Biochemist: The target is a helix-turn-helix domain protein from Anaeromyxobacter.

Its sequence is: MGEDAPRCSRCGDTTLRDETETLSVKLPRSDVTASVAVPARRCPACGEVHLDGTLAQRFQLAACSELADAGVDTGEALRHMRKVLGLRAAELARLLDVTPETISHWETGKARPNRAAFVAVCAMADDALHGRTTTRDRLELLAKGRVYPRALVVKLR

The starting minibinder is: MSKVIEFPLKSGKGVSSFKPKGPSAEVEILEDGTYNLFQFFDDSYLALQLFKNATKEEFIAKLKDRLDKEDWEKVLKELQ

Modelled complex:
Amino acid sequence: MGEDAPRCSRCGDTTLRDETETLSVKLPRSDVTASVAVPARRCPACGEVHLDGTLAQRFQLAACSELADAGVDTGEALRHMRKVLGLRAAELARLLDVTPETISHWETGKARPNRAAFVAVCAMADDALHGRTTTRDRLELLAKGRVYPRALVVKLR
Amino acid sequence: MSKVIEFPLKSGKGVSSFKPKGPSAEVEILEDGTYNLFQFFDDSYLALQLFKNATKEEFIAKLKDRLDKEDWEKVLKELQ
């Protein structure tokens, strides 16, 4: 009884085959492709590929750091990072204290992304890859313009 | 010279973990006459690279294996 192999979610009856697939983050106007080989399963009948979305998400986040480390600070790289973080352009504009039009100009290449802004977005992606929200939390706090305490106790570690 | 041809694809074919809605496939024809095929996911730069440096025969066979008939017919028609 060969009953432990997963079945195709599209066909229902066909046993999936283990395969290696290549995922890419392809930035055509930047002329760069980042890629990774990932385990996957494929239906030999219909060609449906079953991929672990957690791996794909981790790859998309990890690609942000790899692009930045390689010096790819293009509008497409910025857009990739924003989309992976689940931010609309208006949300990112609010966090960075710029207009949505500025985000649009950066992402389309009409203007070069501001270096500090690019690094801040990359830091948000790196936090997310490691289960942190530190950079995003700070940007949210500062964007709200909150009243702050008069005294702070700093802990040294 | 590389030649890139973009095709809209129907959602739901190719990857069950993602819904490729409104994505395009890109066929890249390299200077050495080989083919690459990328299938992009929902409004993102993420793609499944279905081929790497395939011959035309390998390309056609793999197209039919990975895509629905409606989609691979579009690709083949454009390449004629």

Structural biologist: Every structure and effect here comes from a computed prediction of the complex, not from measurement.

Biochemist: What happens when the binder takes S to R at position 16, Y to W at position 45 and L to H at position 48?

Structural biologist: Binder S16 hydrogen-bonds to target E48, V49 and H50, Y45 nestles among target K26, L27, P28, E76, R79 and H80, and L48 touches target E21 and V49. The mutant is disfavored by the calculation, so the start remains the parent sequence. No reliable pose emerges to explain why.

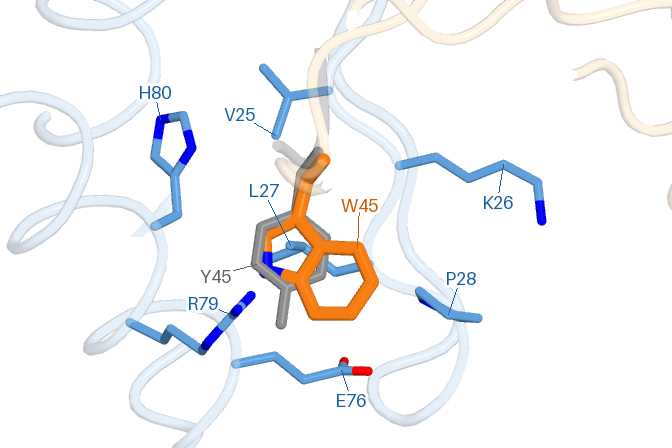
Y to W at position 45, with the old side chain gray, the new one orange, and target residues including P28 and H80 blue. The close-ups each come from a single predicted structure, whose polar contacts are dashed; only those that persist from model to model count as bonds in the text.

Biochemist: What about D to Y at position 43 with L to T at position 48?

Structural biologist: Loop residue D43 forms salt bridges with target R79 and K83, while L48 meets target E21 and V49 from a strand. This pair is predicted to impair binding. Its placement is uncertain, but losing both a charge and hydrophobic surface may matter.

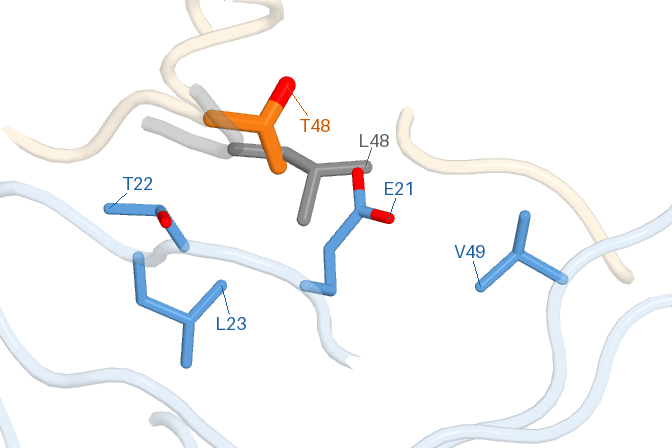
L to T at position 48, near target E21 and V49.

Biochemist: And V to H at position 15 with E to L at position 26?

Structural biologist: Binder V15 rests against target V49 and L51, and E26 pairs with target K26. The calculation favors this mutant, which becomes the parent sequence. H15 only grazes target E48 and V49, but L26 meets target P28, and binder F41 and L46 reach target L23. The added nonpolar contact may outweigh the lost polar bonds.

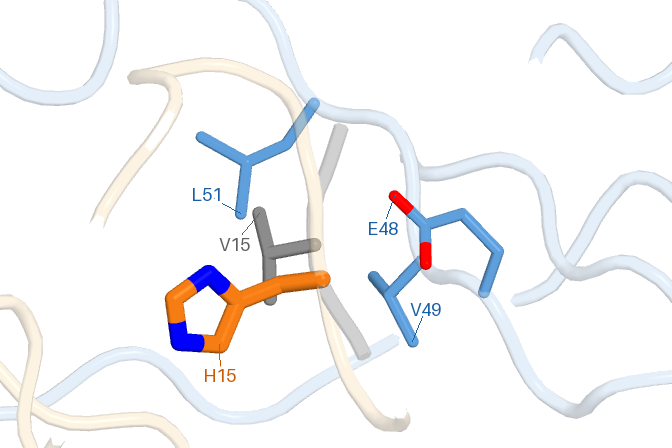
V to H at position 15, near target E48, V49 and L51.

Biochemist: How about G to Y at position 12, H to N at position 15 and Y to W at position 45?

Structural biologist: G12's backbone bonds to target R10, H15 brushes target E48 and V49, and Y45 sits between target P28 and H80. The mutations are predicted to impair binding and are dropped. Y12 finds no lasting partner, N15 bonds to target V49 through its backbone, and W45 stops packing against target K26 and R79. Tryptophan may fit less well, though it is not changed alone.

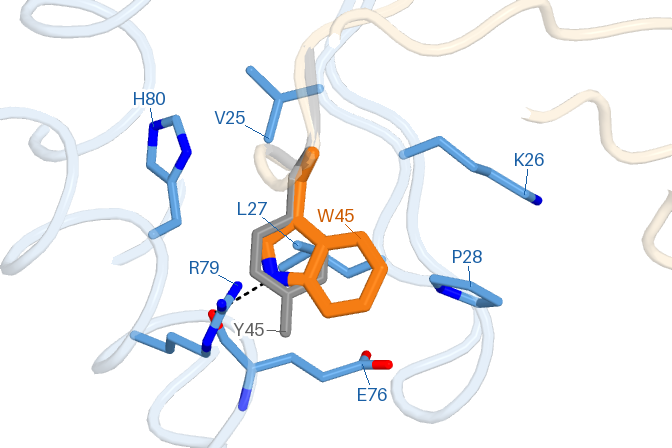
Y to W at position 45, among target K26, P28, E76 and H80.

Biochemist: What of K to N at position 13 with S to T at position 17?

Structural biologist: K13 touches target C46, and S17 skims target residues 49 to 51. Predicted binding is essentially unchanged, so the parent sequence stays. Neither replacement holds a contact, suggesting that the old ones contribute little.

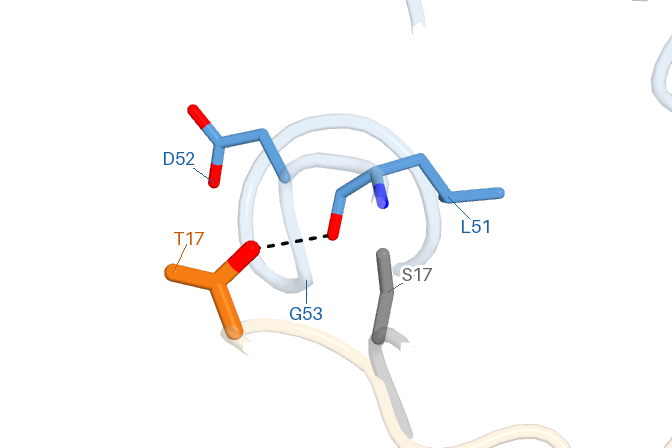
S to T at position 17, near target L51 and G53, with the old binder overlaid on the new pose.

Biochemist: And H to V at position 15, F to Y at position 18 and Q to Y at position 49?

Structural biologist: H15 grazes target E48 and V49, F18 touches target G53, and Q49 pairs backbones with target T22. The calculation strongly disfavors this mutant and cannot place it reliably. A bulky ring at position 49 might disturb the strand pairing.

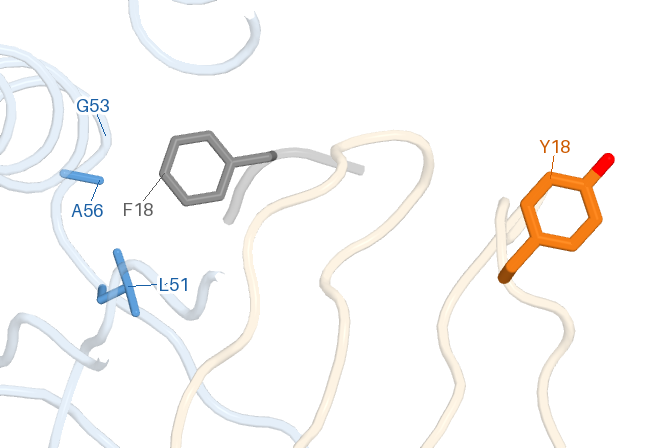
F to Y at position 18, overlaid on the earlier pose near target L51, G53 and A56.

Biochemist: What if F to Y at position 18 comes with S to P at position 17?

Structural biologist: F18 lies against target G53, with S17 lightly touching target residues 49 to 51. The calculation is indifferent, and neither mutation is kept. Both new residues lack stable contacts. Since Y18 is tolerated here, it probably does not explain the previous result alone.

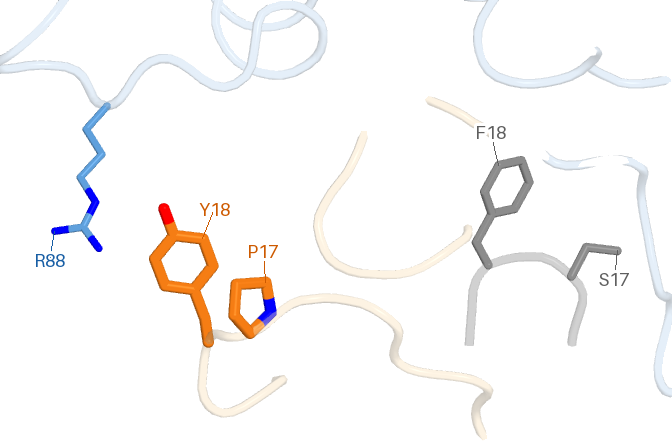
F to Y at position 18 and S to P at position 17, with target R88 and the old binder overlaid on the new pose.

Biochemist: How about D to A at position 43, Y to W at position 45 and L to V at position 48?

Structural biologist: D43 pairs with target K83, Y45 occupies its pocket by target H80, and L48 touches target V49. This combination is predicted to impair binding severely. Without a trustworthy pose, the cause remains open.

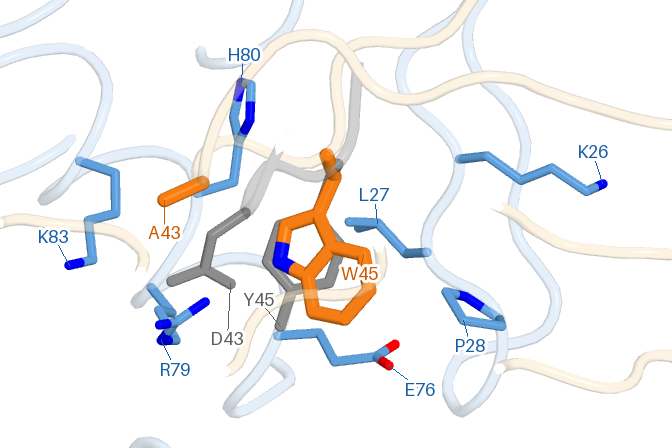
Y to W at position 45 and D to A at position 43, near target R79, H80 and K83.

Biochemist: And E to R at position 28 with Q to D at position 49?

Structural biologist: Binder E28 forms a salt bridge with target K26, close to target D31, and Q49 pairs with target T22. The mutant is strongly disfavored by the calculation. The binder shifts, with R28 bonding to the backbone of target S9, and D49 to target L51 and G53. The altered charges may undermine the original strand alignment.

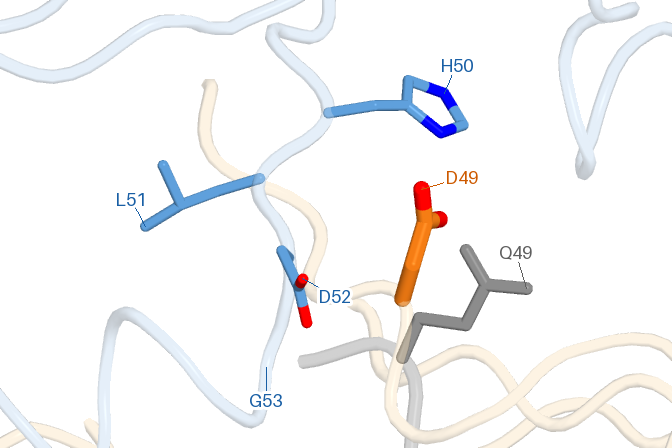
Q to D at position 49, near target L51 and G53, with the old binder overlaid on the new pose.

Biochemist: What about E to L at position 28 with F to N at position 40?

Structural biologist: Both old residues engage target K26, E28 by charge and F40 by packing. Replacing them is predicted to impair binding greatly, and no dependable pose results. That lysine may need an acid near its tip and a nonpolar surface along its stem.

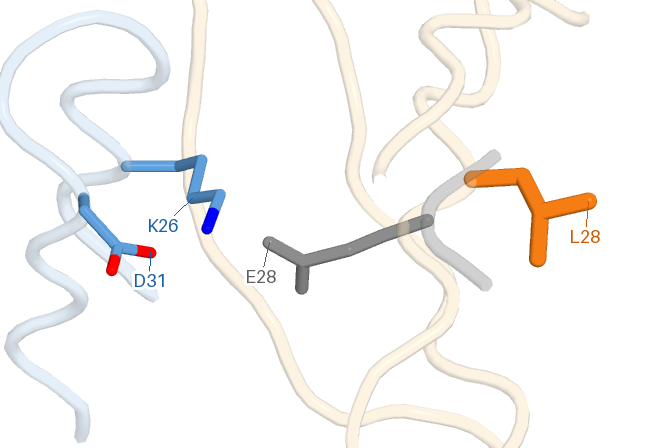
E to L at position 28, overlaid on the earlier pose near target K26 and D31.

Biochemist: And G to F at position 12, H to V at position 15 and L to Y at position 48?

Structural biologist: G12 bonds to target R10, while L48 and, faintly, H15 touch target V49. The calculation disfavors the mutant. V15 reaches target L51 and Y48 adds target E21, but F12 has no stable partner, and binder L46 leaves target L23. Those losses may outweigh the gains.

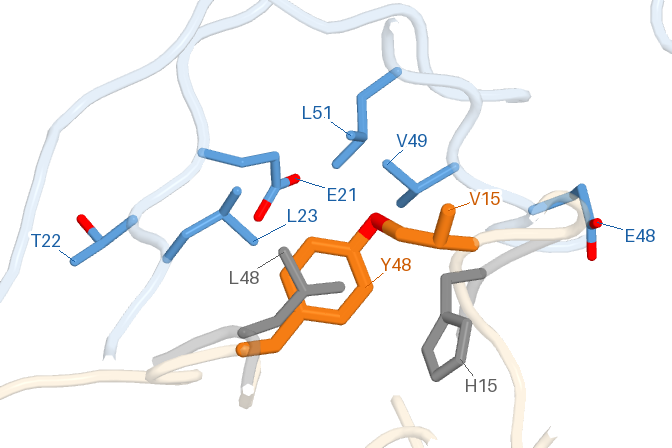
L to Y at position 48 and H to V at position 15, near target E21, V49 and L51.

Biochemist: What of S to K at position 2 with V to I at position 75?

Structural biologist: Neither S2, in a loop, nor V75, in a helix, holds a target contact. The mutant is predicted to improve binding greatly and becomes the parent sequence. K2 forms a salt bridge with target D31, despite lying near target K26, while I75 stays off the interface. The pose shifts, bringing binder F18, K19 and L26 against target R29, R79 and K26, respectively. The new charge pair is a plausible cause, though I75 could act through the fold.

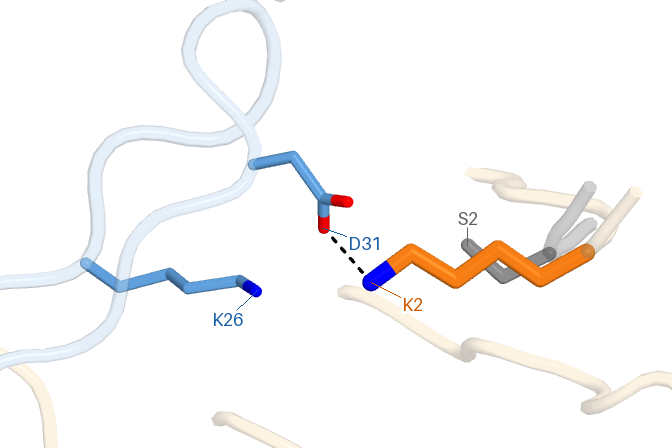
S to K at position 2, near target K26 and D31.

Biochemist: How about P to E at position 20, F to Y at position 38 and L to Y at position 46?

Structural biologist: P20 grazes target R79, F38 touches target K26 and T33, and L46 meets target L23, F59 and Q60. Predicted binding holds level, so the parent sequence stands. E20 makes no lasting contact, while both tyrosines keep the old partners and Y46 adds target A56. Both sites appear to have room for tyrosine.

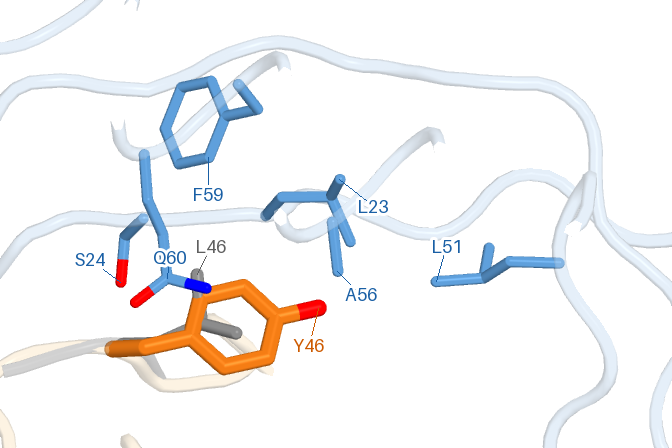
L to Y at position 46, near target L23, A56, F59 and Q60.

Biochemist: And H to V at position 15, S to P at position 17 and F to I at position 41?

Structural biologist: H15 now touches target P28 and S17 target R29, while F41 has no regular partner. This mutant is favored by the calculation and becomes the parent sequence. V15 covers target V49 and L51, P17 meets target G53, and I41 brushes target L23 and L51. Binder G14 gains backbone bonds to target E48 and V49, so the mutations together may seat this loop along the target's strand.

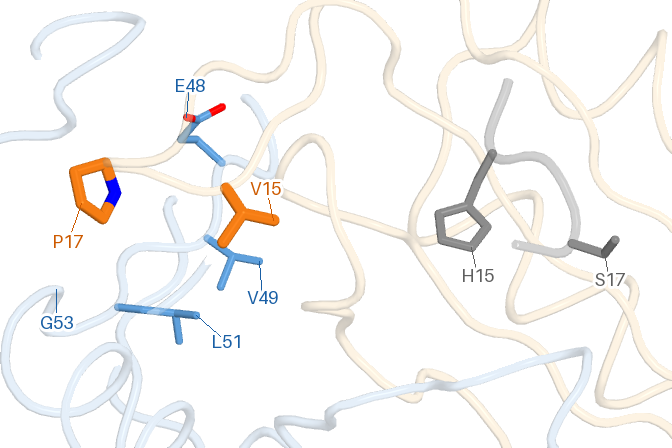
H to V at position 15 and S to P at position 17, near target V49, L51 and G53, with the old binder overlaid on the new pose.

Biochemist: What about S to A at position 16 with R to K at position 66?

Structural biologist: S16 hydrogen-bonds to target S9 and, through its backbone, to target E48, V49 and L51. R66, on a helix, forms a salt bridge with target E21. The pair is predicted to impair binding. A16 keeps the bonds to target V49 and L51 but loses the other two, and K66 loses the bridge. Serine's hydroxyl and arginine's reach may each matter.

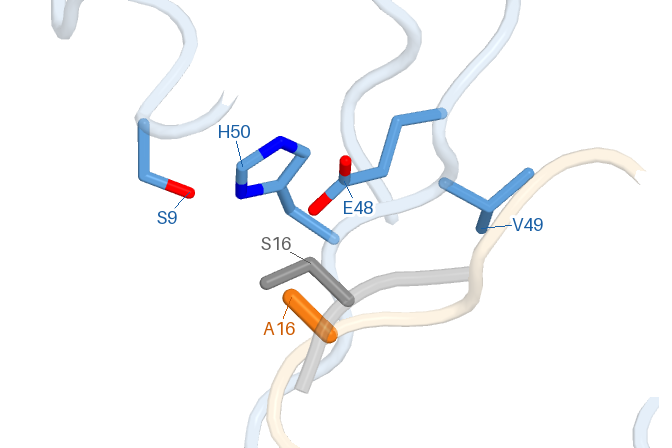
S to A at position 16, near target S9, E48 and H50.

Biochemist: And G to N at position 22 with A to S at position 47?

Structural biologist: Binder G22 has no stable contact, and A47 pairs backbones with target S24. The calculation shows no preference, so neither is kept. N22 stays free, and S47 adds side-chain bonding to target S24, perhaps merely replacing bonds to water.

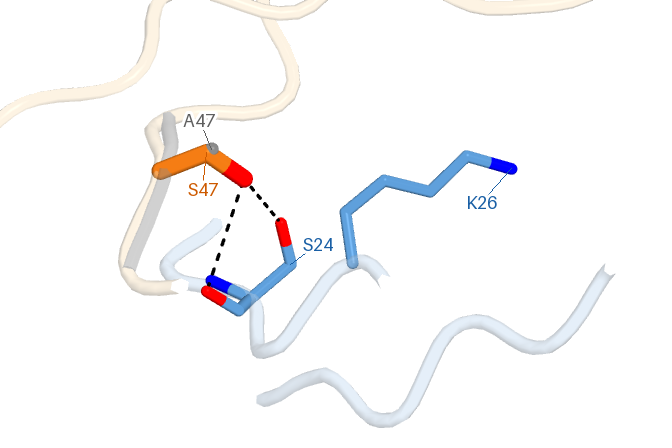
A to S at position 47, near target S24 and K26.

Biochemist: How about L to Y at position 46 with L to Y at position 48?

Structural biologist: Both leucines touch target L23, and L46 also meets target F59 and Q60. The calculation disfavors this mutant. Y46 adds target A56 and Y48 adds target E21 and V49, but binder G14 loses its backbone bonds to the target. As Y46 is tolerated in another mutant, crowding by Y48 seems the likelier cause.

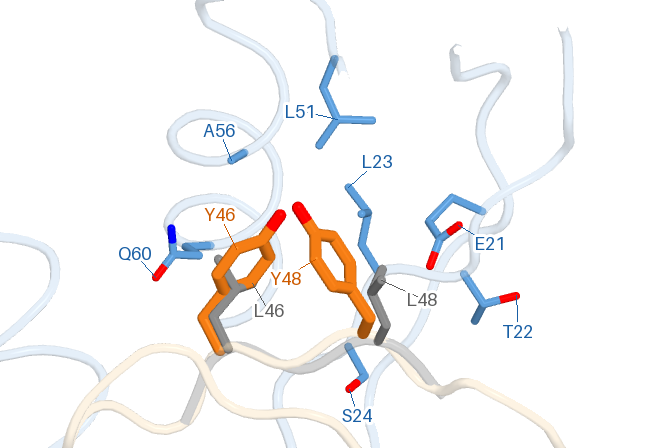
L to Y at positions 46 and 48, near target E21, L23 and A56.

Biochemist: What of Y to E at position 45 with L to Y at position 50?

Structural biologist: Y45 fills the pocket between target residues 26 to 28 and the helix bearing H80, while binder L50 holds no contact. These mutations are predicted to impair binding. E45 gains a salt bridge to target R79 but loses packing against target K26, P28 and E76, and Y50 just reaches target E21. Charge seems a poor substitute for the ring.

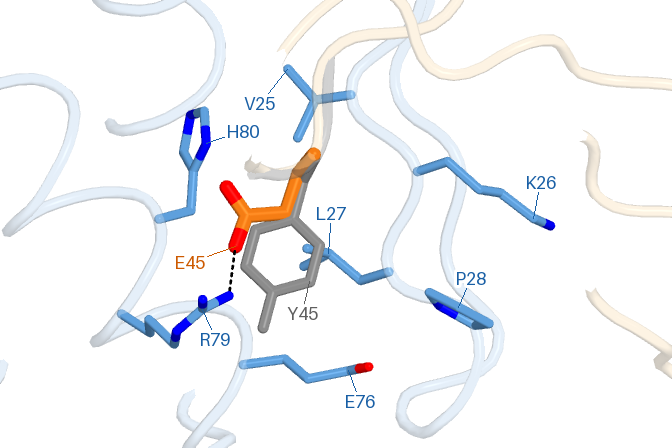
Y to E at position 45, near target L27, R79 and H80.

Biochemist: And I to R at position 41 with A to L at position 47?

Structural biologist: I41 brushes target L23 and L51, and A47 pairs with target S24. The calculation heavily disfavors this mutant and leaves its pose unresolved. A charge beside leucines, or extra bulk at the paired strands, could be responsible.

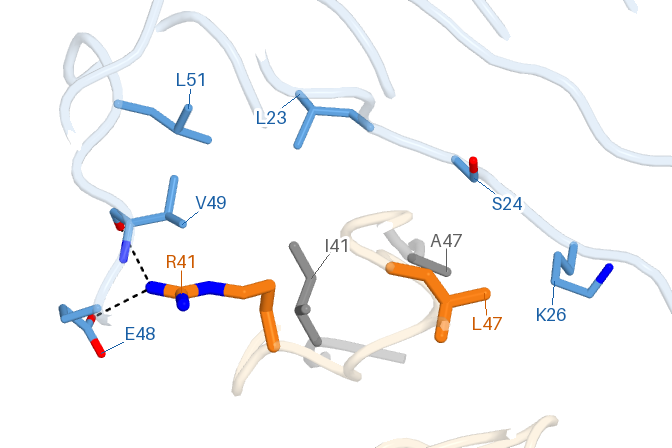
A to L at position 47 and I to R at position 41, near target L23, S24 and L51.

Biochemist: Which design ranks best overall?

Structural biologist: The current parent sequence, which is predicted to bind far better than the start. It carries S to K at position 2, S to P at position 17, E to L at position 26, F to I at position 41 and V to I at position 75, with position 15 back to valine.

Its sequence is: MKKVIEFPLKSGKGVSPFKPKGPSALVEILEDGTYNLFQFIDDSYLALQLFKNATKEEFIAKLKDRLDKEDWEKILKELQ

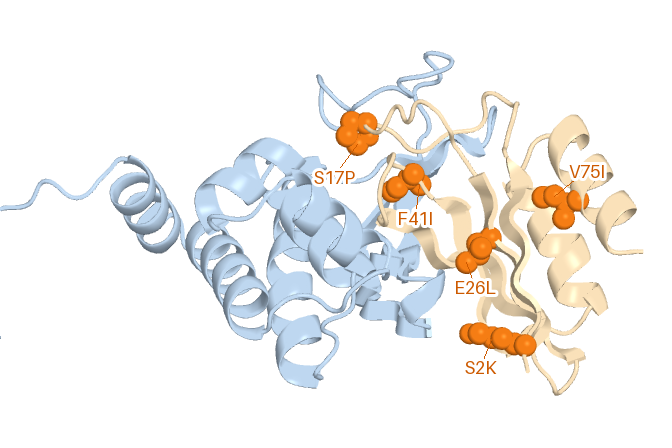
The final complex, with the target pale blue, the binder pale orange and side chains that differ from the start as orange spheres.

Biochemist: So what does this target want from a binder?

Structural biologist: The predictions favor backbone pairing of binder positions 45, 47 and 49 with target K26, S24 and T22. That stretch suits tyrosine at 45, leucine or tyrosine at 46, a small residue at 47, leucine at 48 and glutamine at 49. They also favor a loop of G14, V15, S16 and P17 along target residues 48 to 53. Binder L26, F38 and F40 give target K26 a nonpolar surface, while binder E28, K2, D65 and R66 complement the charges of target K26, D31, R42 and E21, respectively.

Disfavored mutants suggest avoiding tryptophan or glutamate at 45, replacements for L48, bulk at 12, 47 or 49, arginine at 41, and loss of the partners of target K26. Because every mutant combines changes, these individual preferences remain inferences.